User: One arginine on this target sits on a helix among leucine, valine and acidic neighbours, and a nanobody (VHH) has to cover it. The target is effector-associated domain 2-containing protein from Amycolatopsis, perhaps only one domain of it. What does that surface ask of a binder? Here are the two chains.
Target: MDSPFFRLVNALDAVPCIAGQSSRDLVIGQLRPAISGAIRYHAQRRLQVIEILRACLDHQGGVQELLTILAELEGDSLPLRRLVETFCEVLPRMGG
Starting nanobody: EVQLVESGGGLVQAGGSLRLSCVASGITLSNNLLAWYRQPPGNERDWVATIDPFFELEADSVKGRFTVSRDNAKNTLYLQMNSLEPEDTATYYCWDFNEKIWGQGTLVTVSS

In silico complex, binder last:
């Protein structure tokens, strides 16, 4: 139904430490400067989640860095497991 | 040059076991998000299992039968496949999410 990208947006949006603005800002601040500097600020949660995801996908190692930060903040949670699974499931269907 | 090379595939009867290896060169696999995928004949690649320092996850279709692991000293990712079924027949690939590269694959054929 949803595109691979928007499946990832939905899965990332469901992670508790992404859901709150202050914790989402903490996540952004933990990314390396090349990635965090590429994330435009949006007051609307979904738009901010889209920017985080796009910046991490656009940089080498960005997905792994994001997932490491989330695991350190969140621990082992069902939403985080589902995010990792979603990345893995959509990989073959992303791209042209 | 960064390369991933899969090995260990072959012909096995249903109920059997195989261990696949993916050896990396040009990079260090430790701490990377690594995955096994498989491509059944005539189908797209499907996720099988994933490992990083925090998670070991398997797709539902192989959960309880397949185990992903790694040996950092040998720079190698493993897939232990037990209780193999004919539906597990596929070319198996490893993937490194950090480097965004695939190996060339290793063929597993499970006969009934």
């Amino acid at each position: 139904m949803d595109s691979p990208f928007f499946r990832l947006v939905n899965a990332l949006d469901a992670v508790p430490c992404i859901a709150g603005q202050s914790s989402r800002d903490l996540v952004i601040g933990q990314l390396r400067p090349a990635i965090s500097g590429a994330i435009r600020y949006h007051a609307q949660r979904r738009l901010q989640v889209i920017e985080i995801l796009r910046a991490c996908l656009d940089h080498q190692g960005g997905v792994q860095e994001l997932l490491t930060i989330l695991a350190e903040l969140e621990g082992d949670s069902l939403p985080l497991r589902r995010l990792v699974e979603t990345f893995c499931e959509v990989l073959p269907r992303m791209g042209g | 040059e960064v390369q991933l090379v899969e090995s260990g595939g072959g012909l096995v009867q249903a109920g059997g076991s195989l261990r696949l290896s993916c050896v990396a060169s040009g990079i260090t696999l430790s701490n990377n998000l690594l995955a096994w995928y498989r491509q059944p004949p005539g189908n797209e690649r499907d996720w099988v299992a994933t490992i990083d320092p925090f998670f070991e996850l398997e797709a539902d279709s192989v959960k309880g039968r397949f185990t992903v692991s790694r040996d950092n000293a040998k720079n190698t990712l493993y897939l232990q496949m037990n209780s193999l079924e004919p539906e597990d027949t596929a070319t198996y690939y490893c993937w490194d999410f950090n480097e965004k590269i695939w190996g060339q694959g290793t063929l597993v054929t499970v006969s009934s």

Reply: The arginine is the target's Arg81. In the starting model, the binder's Phe55 and Leu57, both in CDR2, rest against it and against the target's Val84; Phe55 also reaches Asp76 and Leu80. Elsewhere, the backbone of the binder's Leu33 hydrogen-bonds to the target's Gln64, CDR3 residues Trp95 and Phe97 cover the target's Leu91, and framework acids Glu44 and Asp46 form salt bridges with the target's Arg93. Numbers run sequentially along each chain. Both the structures and the verdicts on binding here are computed; nothing has been measured.

User: The first step combines N31Y in CDR1 with F54H and L57E in CDR2. How does it compare with the starting design?

Reply: It is a far poorer predicted binder, so the starting design remains the parent. His54 keeps Phe54's contacts with the target's Thr68 and Ala71, and Tyr31 keeps a backbone hydrogen bond to Gln64. Glu57 gains a salt bridge with Arg81 but loses Val84 and sits near the target's Glu85. That like charge, plus the lost nonpolar contact, is a plausible cost, though the three substitutions were not separated.

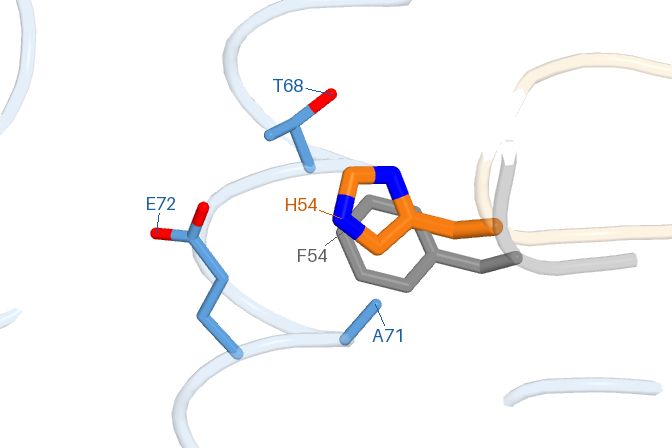
F54H beside the target's Thr68, Ala71 and Glu72, with the old side chain gray, the new one orange and target residues blue. Each close-up shows one of several predicted models, with close polar atoms joined by dashes; the text goes by what most predictions agree on, which may be fewer bonds.

User: From the same parent, the next step makes N31D in CDR1, D52T in CDR2 and F97L in CDR3. What happens?

Reply: Predicted affinity rises, and this design becomes the parent. Phe97 rested on the target's Cys88 and Leu91; Leu97 keeps Leu91 and exchanges Cys88 for Val63 and Gln64. Thr52 now grazes Val84, where Asp52 had no steady contact, and Asp31 keeps the backbone bond to Gln64. Leucine's smaller, nonpolar side chain may suit the spot by Val63, but the gain belongs to the trio as far as anyone can tell.

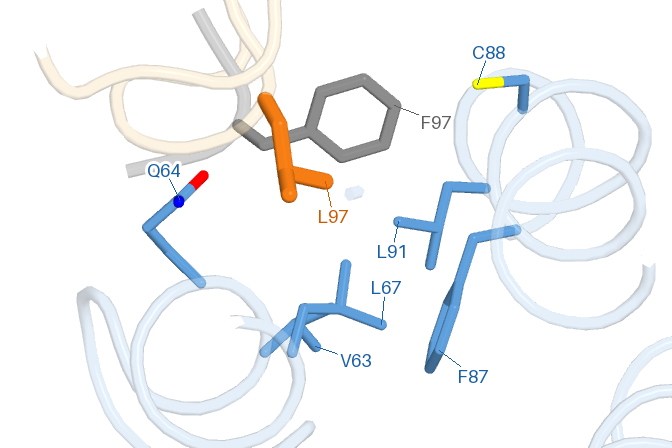
F97L near the target's Val63, Gln64, Leu67, Phe87, Cys88 and Leu91.

User: Now F55M and E56K in CDR2, with L97M in CDR3?

Reply: Predicted affinity is essentially unchanged, and the parent stays. Met55 holds all four of Phe55's contacts: Asp76, Leu80, Arg81 and Val84. Met97 likewise matches Leu97 on Val63, Gln64 and Leu91. Residue 56 hydrogen-bonds to Arg81 through its own backbone, so the bond survives the change from glutamate to lysine. The likely reading is that methionine is nonpolar enough to stand in at both sites.

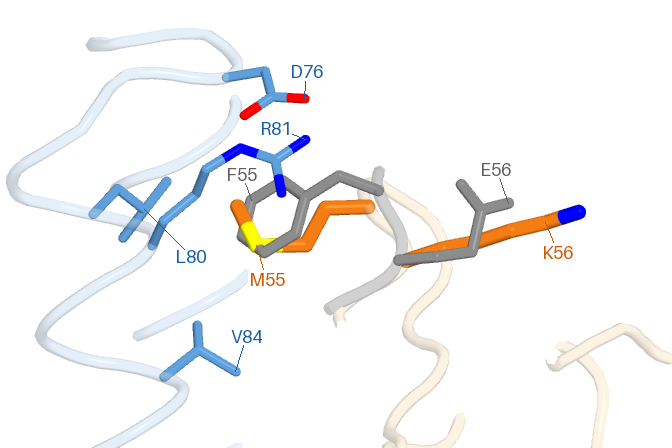
F55M and E56K by the target's Asp76, Leu80, Arg81 and Val84.

User: The next step takes P53A in CDR2 and two CDR3 neighbours, L97Y and N98K. Better or worse than the parent?

Reply: This is a poorer predicted binder, and the parent is kept. Tyr97 touches the same target residues as Leu97. Lys98 still lies against Gln60 and Gln64 but loses the backbone hydrogen bond that Asn98 made to Gln60. Pro53 only grazed Gln64, and Ala53 has no steady contact. Leu33 also loses its backbone bond to Gln64, while Asn32 gains one. The lost bonds may contribute, but the contacts give no clear verdict on any single substitution.

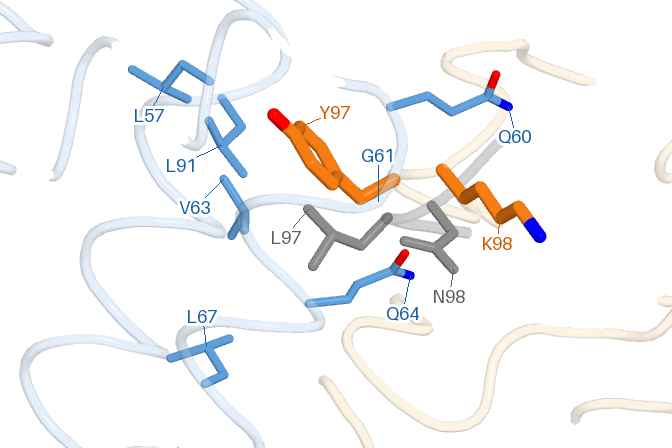
L97Y and N98K near the target's Leu57, Gln60, Gly61, Val63, Gln64, Leu67 and Leu91.

User: Next come N32S in CDR1, and P53V and F55D in CDR2. Does Arg81 welcome the acid?

Reply: Predicted affinity falls, so the parent does not change. Asp55 does form a salt bridge with Arg81, but it gives up Phe55's contacts with Leu80 and Val84 and brings a like charge close to Asp76. Ser32 grazes Gln64 as Asn32 did, and Val53 merely brushes Ala71. The backbone bond from Glu56 to Arg81 goes too. A small charged side chain probably replaces a large aromatic one poorly here, although the step does not isolate it.

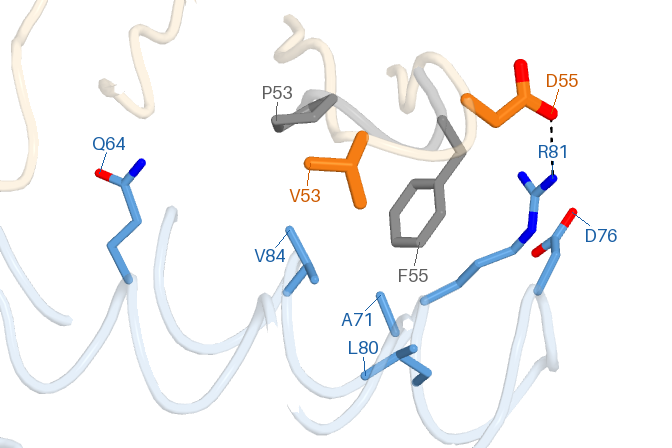
F55D and P53V around the target's Gln64, Ala71, Asp76, Leu80, Arg81 and Val84.

User: What about L33I in CDR1 with F54P and L57K in CDR2?

Reply: Predicted affinity is far lower, and the parent holds. Ile33 keeps the backbone bond to Gln64 and adds contact with Leu67. Pro54 leaves Thr68 and Ala71 for Gly75 and Asp76. Leu57 had rested on Arg81, Val84 and Glu85; Lys57 only skims Arg81 and Glu85. Swapping a nonpolar side chain for a charged one at 57 is a reasonable suspect, with Pro54 not excluded.

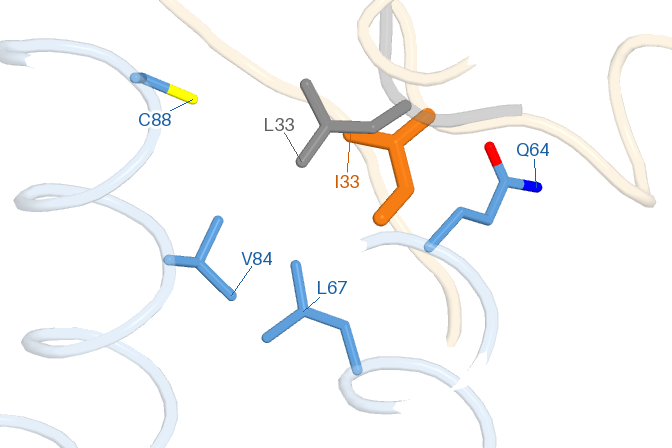
L33I next to the target's Gln64, Leu67, Val84 and Cys88.

User: The following step has L33H in CDR1, F54N in CDR2 and W95G in CDR3. How does it fare?

Reply: It is a poorer predicted binder than the parent, which carries on. His33 keeps the backbone bond to Gln64, adds a side-chain one, and meets Leu67 and Val84. Asn54 bonds to the backbone of Gly75 but leaves Thr68 and Ala71. Gly95 has no side chain to replace Trp95's cover over Leu91 and Pro92, and Leu97 drifts from Val63 and Leu91 to Cys88. The lost aromatic bulk at 95 may outweigh the new polar bonds.

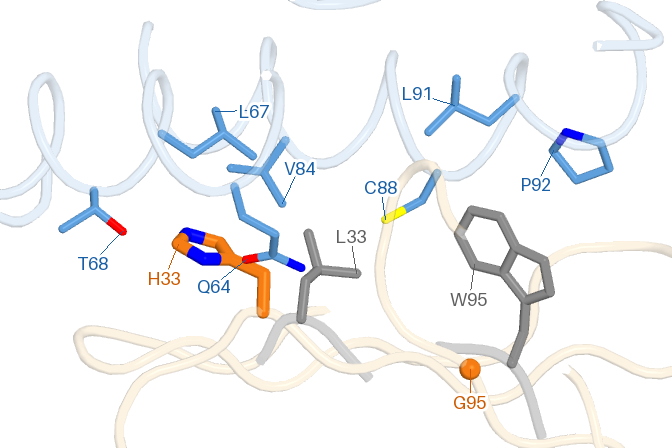
L33H and W95G with the target's Gln64, Leu67, Thr68, Val84, Cys88, Leu91 and Pro92.

User: Then N32D in CDR1, with E99T and K100D in CDR3?

Reply: A better predicted binder results, and it becomes the parent. The clearest local change is at 99: Glu99 only grazed the target's Gln60, while Thr99 makes a backbone hydrogen bond to it. Asp32 still skims Gln64, and Asp100 lightly meets Gln60 where Lys100 met the target's Leu57. Phe54 loses Thr68 and Leu97 loses Leu91, so the contacts only partly explain the gain, and no one substitution can claim it.

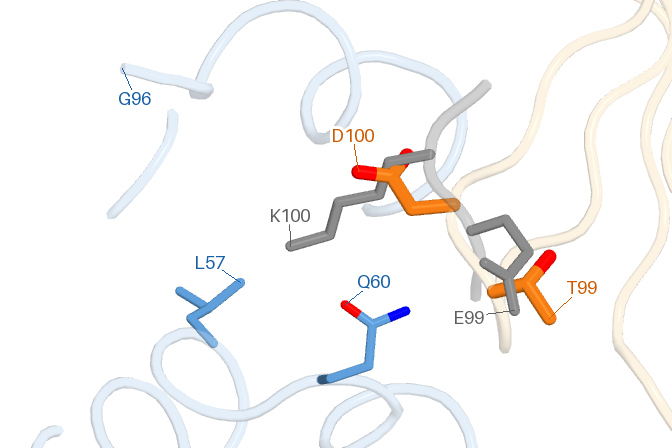
E99T and K100D by the target's Leu57, Gln60 and Gly96.

User: On that parent, the next step tries L33F in CDR1, F54W in CDR2 and L97R in CDR3. What is the result?

Reply: Predicted affinity drops by a large margin, and the parent stays. Phe33 keeps the backbone bond to Gln64 and rests on Gln64, Leu67, Val84 and Cys88. Trp54 keeps Ala71 and regains Thr68. Arg97, though, swaps Leu97's firm contact with Val63 and Gln64 for light touches on the target's Leu57, Val63 and Leu91. A charged side chain probably fits poorly at this nonpolar spot, though larger aromatics arrived with it.

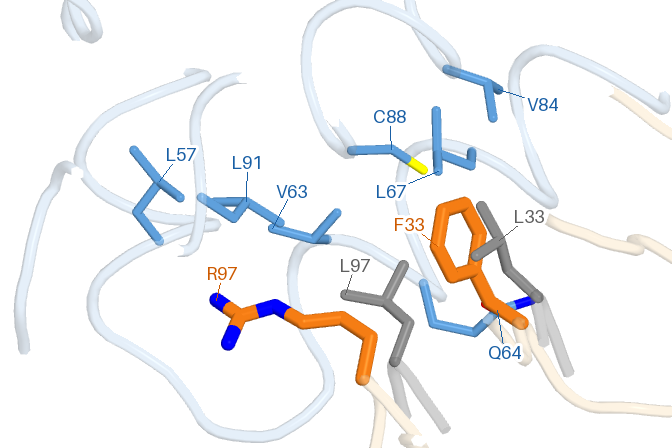
L33F and L97R near the target's Leu57, Val63, Gln64, Leu67, Val84, Cys88 and Leu91.

User: Next, two CDR1 substitutions, D31N and D32L, join F54R in CDR2. Does the arginine help?

Reply: The combination is a far poorer predicted binder, and the parent is retained. Arg54 forms a salt bridge with the target's Glu72 and touches Gly75, but leaves Ala71. Asn31 and Leu32 lose the light contacts their aspartates had with Gln64. Leu33's backbone bond to Gln64 disappears, and Leu97 trades Val63 for Phe87. The new salt bridge evidently does not make up for the rest; which substitution costs most is unclear.

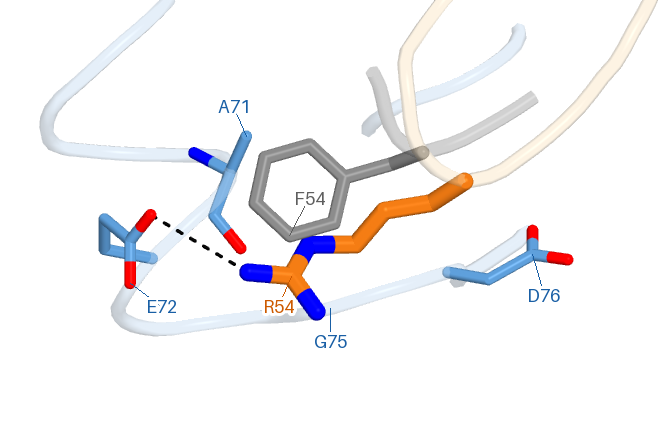
F54R close to the target's Ala71, Glu72, Gly75 and Asp76.

User: And D32T in CDR1 with L97Y and N98L in CDR3?

Reply: Predicted affinity is lower, leaving the parent in place. Tyr97 keeps Val63 and Gln64, adds Gly61 and Leu91, and its side chain bonds to the backbone of Val63. Leu98 gives up Asn98's contact with Gln64 and only brushes Gln60 and Gly61; Thr32 changes little. Away from these sites, Asp46 loses its salt bridge with Arg93. That lost charge pairing may offset what Tyr97 gains, but the cause is not settled.

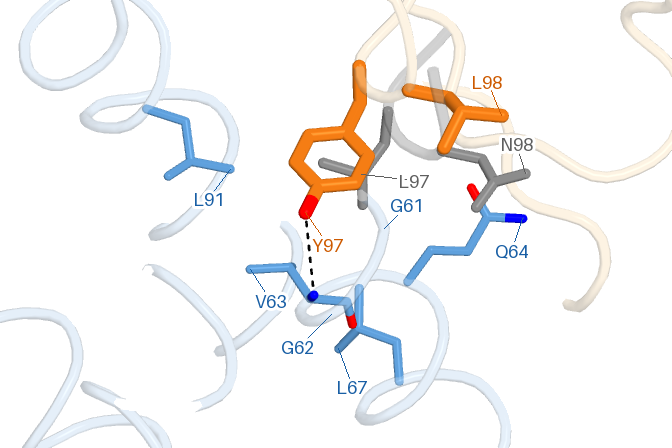
L97Y and N98L around the target's Gly61, Gly62, Val63, Gln64, Leu67 and Leu91.

User: The next step again uses D32T, now with F54V in CDR2 and W95F in CDR3. What is predicted?

Reply: Far weaker binding than the parent's is predicted, so nothing carries forward. At the substituted sites the contacts look almost the same: Val54 still meets Ala71, Phe95 still covers Leu91, and Thr32 still grazes Gln64. The losses lie elsewhere: Leu33's backbone bond to Gln64, Asp46's salt bridge with Arg93, and Leu97's contact with Val63. Smaller side chains at 54 and 95 may fill the site less well, but that is a tentative reading.

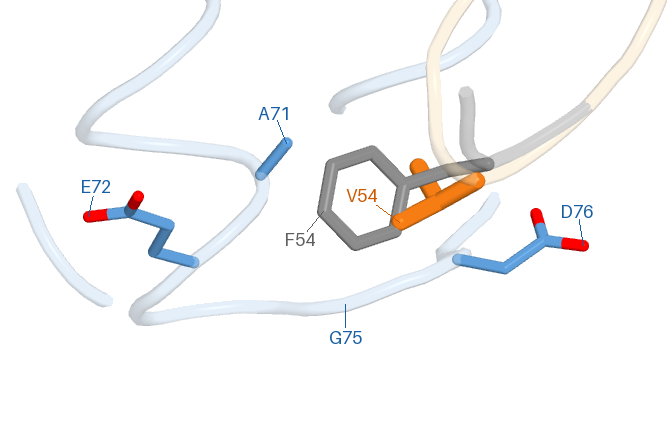
F54V with the target's Ala71, Glu72, Gly75 and Asp76.

User: Now T50V and F55W in CDR2, plus L97D in CDR3?

Reply: Predicted affinity falls steeply, and the parent remains. Val50 keeps Thr50's contact with Cys88. Trp55 holds Val84 and gains Ala71 but leaves Asp76, Leu80 and Arg81. Asp97 only skims Gln64 and Leu91, without Leu97's contact with Val63. The salt bridge from Asp46 to Arg93 and the backbone bond from Glu56 to Arg81 are also lost. An acid in place of leucine at 97 is a likely contributor, alongside the bulkier Trp55.

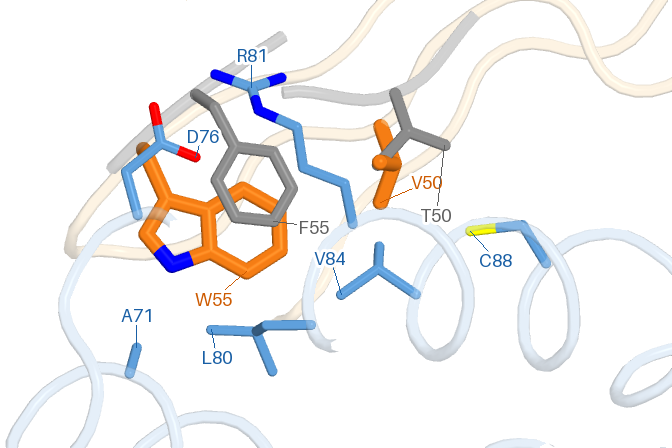
F55W and T50V by the target's Ala71, Asp76, Leu80, Arg81, Val84 and Cys88.

User: What if CDR2 takes all three substitutions: T50L, T52V and F55Y?

Reply: That makes a far poorer predicted binder, and the parent stands. Leu50 adds Val84 and Glu85 to Cys88, and Val52 grazes Val84 just as Thr52 did. Tyr55 keeps Arg81 and hydrogen-bonds to Glu85, but loses Asp76, Leu80 and Val84. Glu56's backbone bond to Arg81 also goes. Tyrosine's more polar ring may give up too much nonpolar contact, though the larger Leu50 could share the blame.

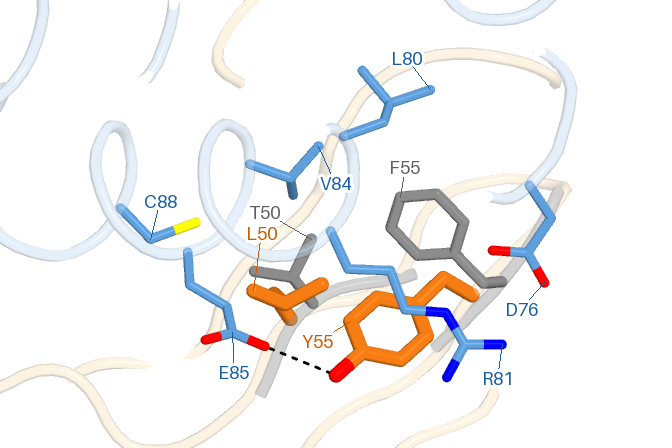
F55Y and T50L near the target's Asp76, Leu80, Arg81, Val84, Glu85 and Cys88.

User: Next are F54S and L57V in CDR2, with L97R in CDR3. How do they do together?

Reply: Together they leave predicted affinity far lower, and the parent is unchanged. Ser54 only grazes Ala71. Val57 keeps Glu85 but loses Arg81 and Val84, and Arg97 meets Leu91 rather than Val63 and Gln64. Trp95 also loses Leu91, and Asn98 loses Gln64. The shared theme is less nonpolar contact at all three sites, which probably matters more than any one of them can be shown to.

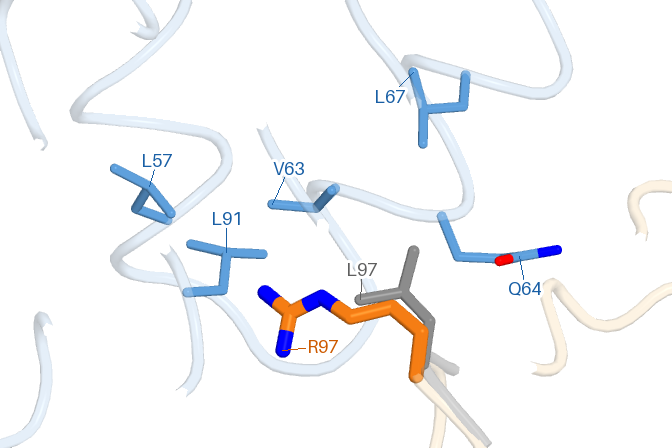
L97R next to the target's Leu57, Val63, Gln64, Leu67 and Leu91.

User: Then D31L in CDR1, L57K in CDR2 and N98H in CDR3?

Reply: Again the parent survives, because this is a much poorer predicted binder. His98 keeps Asn98's contact with Gln64, while Leu31 loses Asp31's light touch there. Lys57 leaves Arg81 and Val84 and only brushes Glu85, and the backbone of the binder's Arg45 loses its hydrogen bond to Arg93. The lost nonpolar contact at 57 is the likeliest cost; lysine there has now accompanied two large falls, each time with other substitutions.

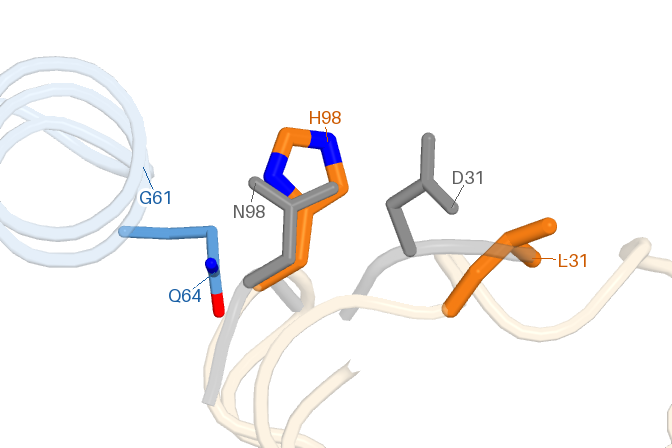
N98H and D31L around the target's Gly61 and Gln64.

User: The next step pairs F55V in CDR2 with W95Y and T99A in CDR3. Does the smaller residue at 55 matter?

Reply: Not visibly in this combination: predicted affinity is about the same, and the parent stays. Val55 keeps only Arg81 of Phe55's four contacts. Tyr95 still covers Leu91, and Ala99 loses the backbone bond to Gln60. Against that, Tyr37 gains Leu91, Trp47 gains Glu89 and Leu97 gains Phe87. Those gains may balance the losses, but the contacts alone do not explain the tie.

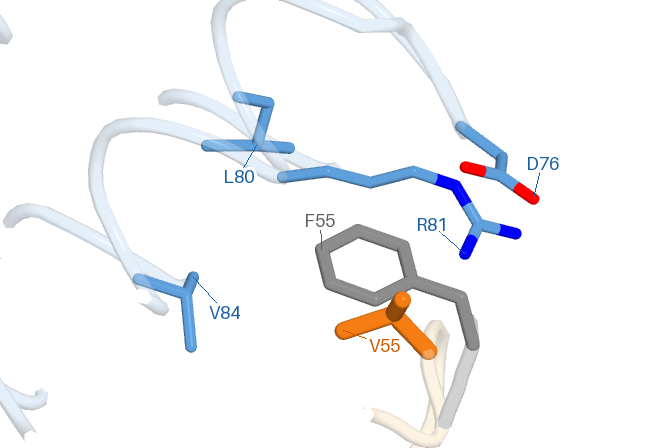
F55V beside the target's Asp76, Leu80, Arg81 and Val84.

User: And D31N in CDR1 with F54I and E56T in CDR2?

Reply: Predicted affinity is higher, and this design becomes the parent. Phe54 met only Ala71; Ile54 meets Ala71, Gly75 and Asp76. Thr56 keeps the backbone bond to Arg81, and Asn31 still grazes Gln64. Tyr37 gains Leu91 and Trp47 gains Glu89, although the binder's Asp60 now lies near Glu85, a like charge. Ile54's compact nonpolar side chain may fit better, but it shares credit with the other two.

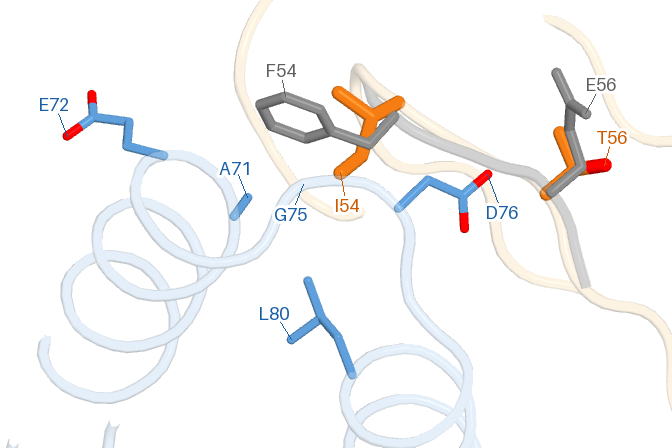
F54I and E56T near the target's Ala71, Glu72, Gly75, Asp76 and Leu80.

User: Which design is best overall, and how far has it come?

Reply: That last parent is the best, and a far better predicted binder than the starting design. It differs by N32D, D52T, F54I, E56T, F97L, E99T and K100D; residue 31 is asparagine again.
Best design: EVQLVESGGGLVQAGGSLRLSCVASGITLSNDLLAWYRQPPGNERDWVATITPIFTLEADSVKGRFTVSRDNAKNTLYLQMNSLEPEDTATYYCWDLNTDIWGQGTLVTVSS

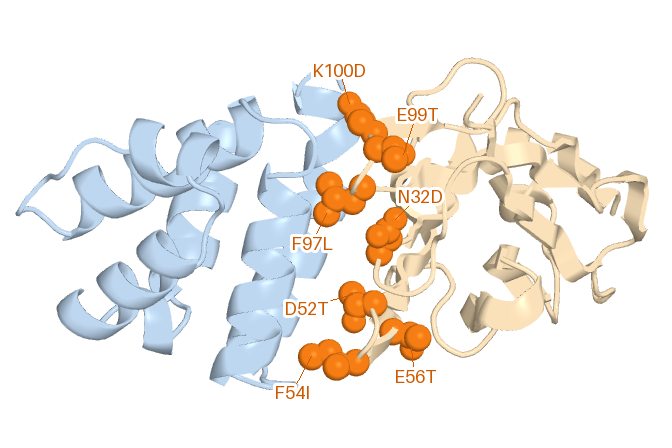
The whole final complex, target pale blue and binder pale orange, with side chains that differ from the start as orange spheres.

User: So what does this target want from a binder?

Reply: The predictions favor a nonpolar CDR2 over the helix around Arg81. At 57, keep leucine: glutamate, lysine and valine all came with large falls. At 55, phenylalanine gives broad contact; methionine and valine appeared in ties, while aspartate, tryptophan and tyrosine came with losses. At 54, isoleucine is the best found. Polar or charged replacements there accompanied falls, but so did valine, tryptophan and proline, so being nonpolar is not enough.

In CDR3, position 97 favors leucine, with methionine a possible stand-in; arginine and aspartate came with large falls, and tyrosine with smaller ones. Position 95 wants an aromatic over Leu91, with tryptophan or tyrosine looking safer than phenylalanine. Asparagine at 98 and threonine at 50 are worth keeping, since every replacement tried arrived in a poorer design.

Leucine at 33 also looks worth keeping, for its backbone bond to Gln64. Position 56 tolerates different side chains because its bond to Arg81 comes from the backbone. Glu44 and Asp46 suit Arg93 by charge, though neither was varied. Above all, avoid trading nonpolar cover for a single salt bridge: the attempts at 54, 55 and 57 all sat in poorer predicted binders. Because substitutions always came in threes, these are leanings, not isolated effects.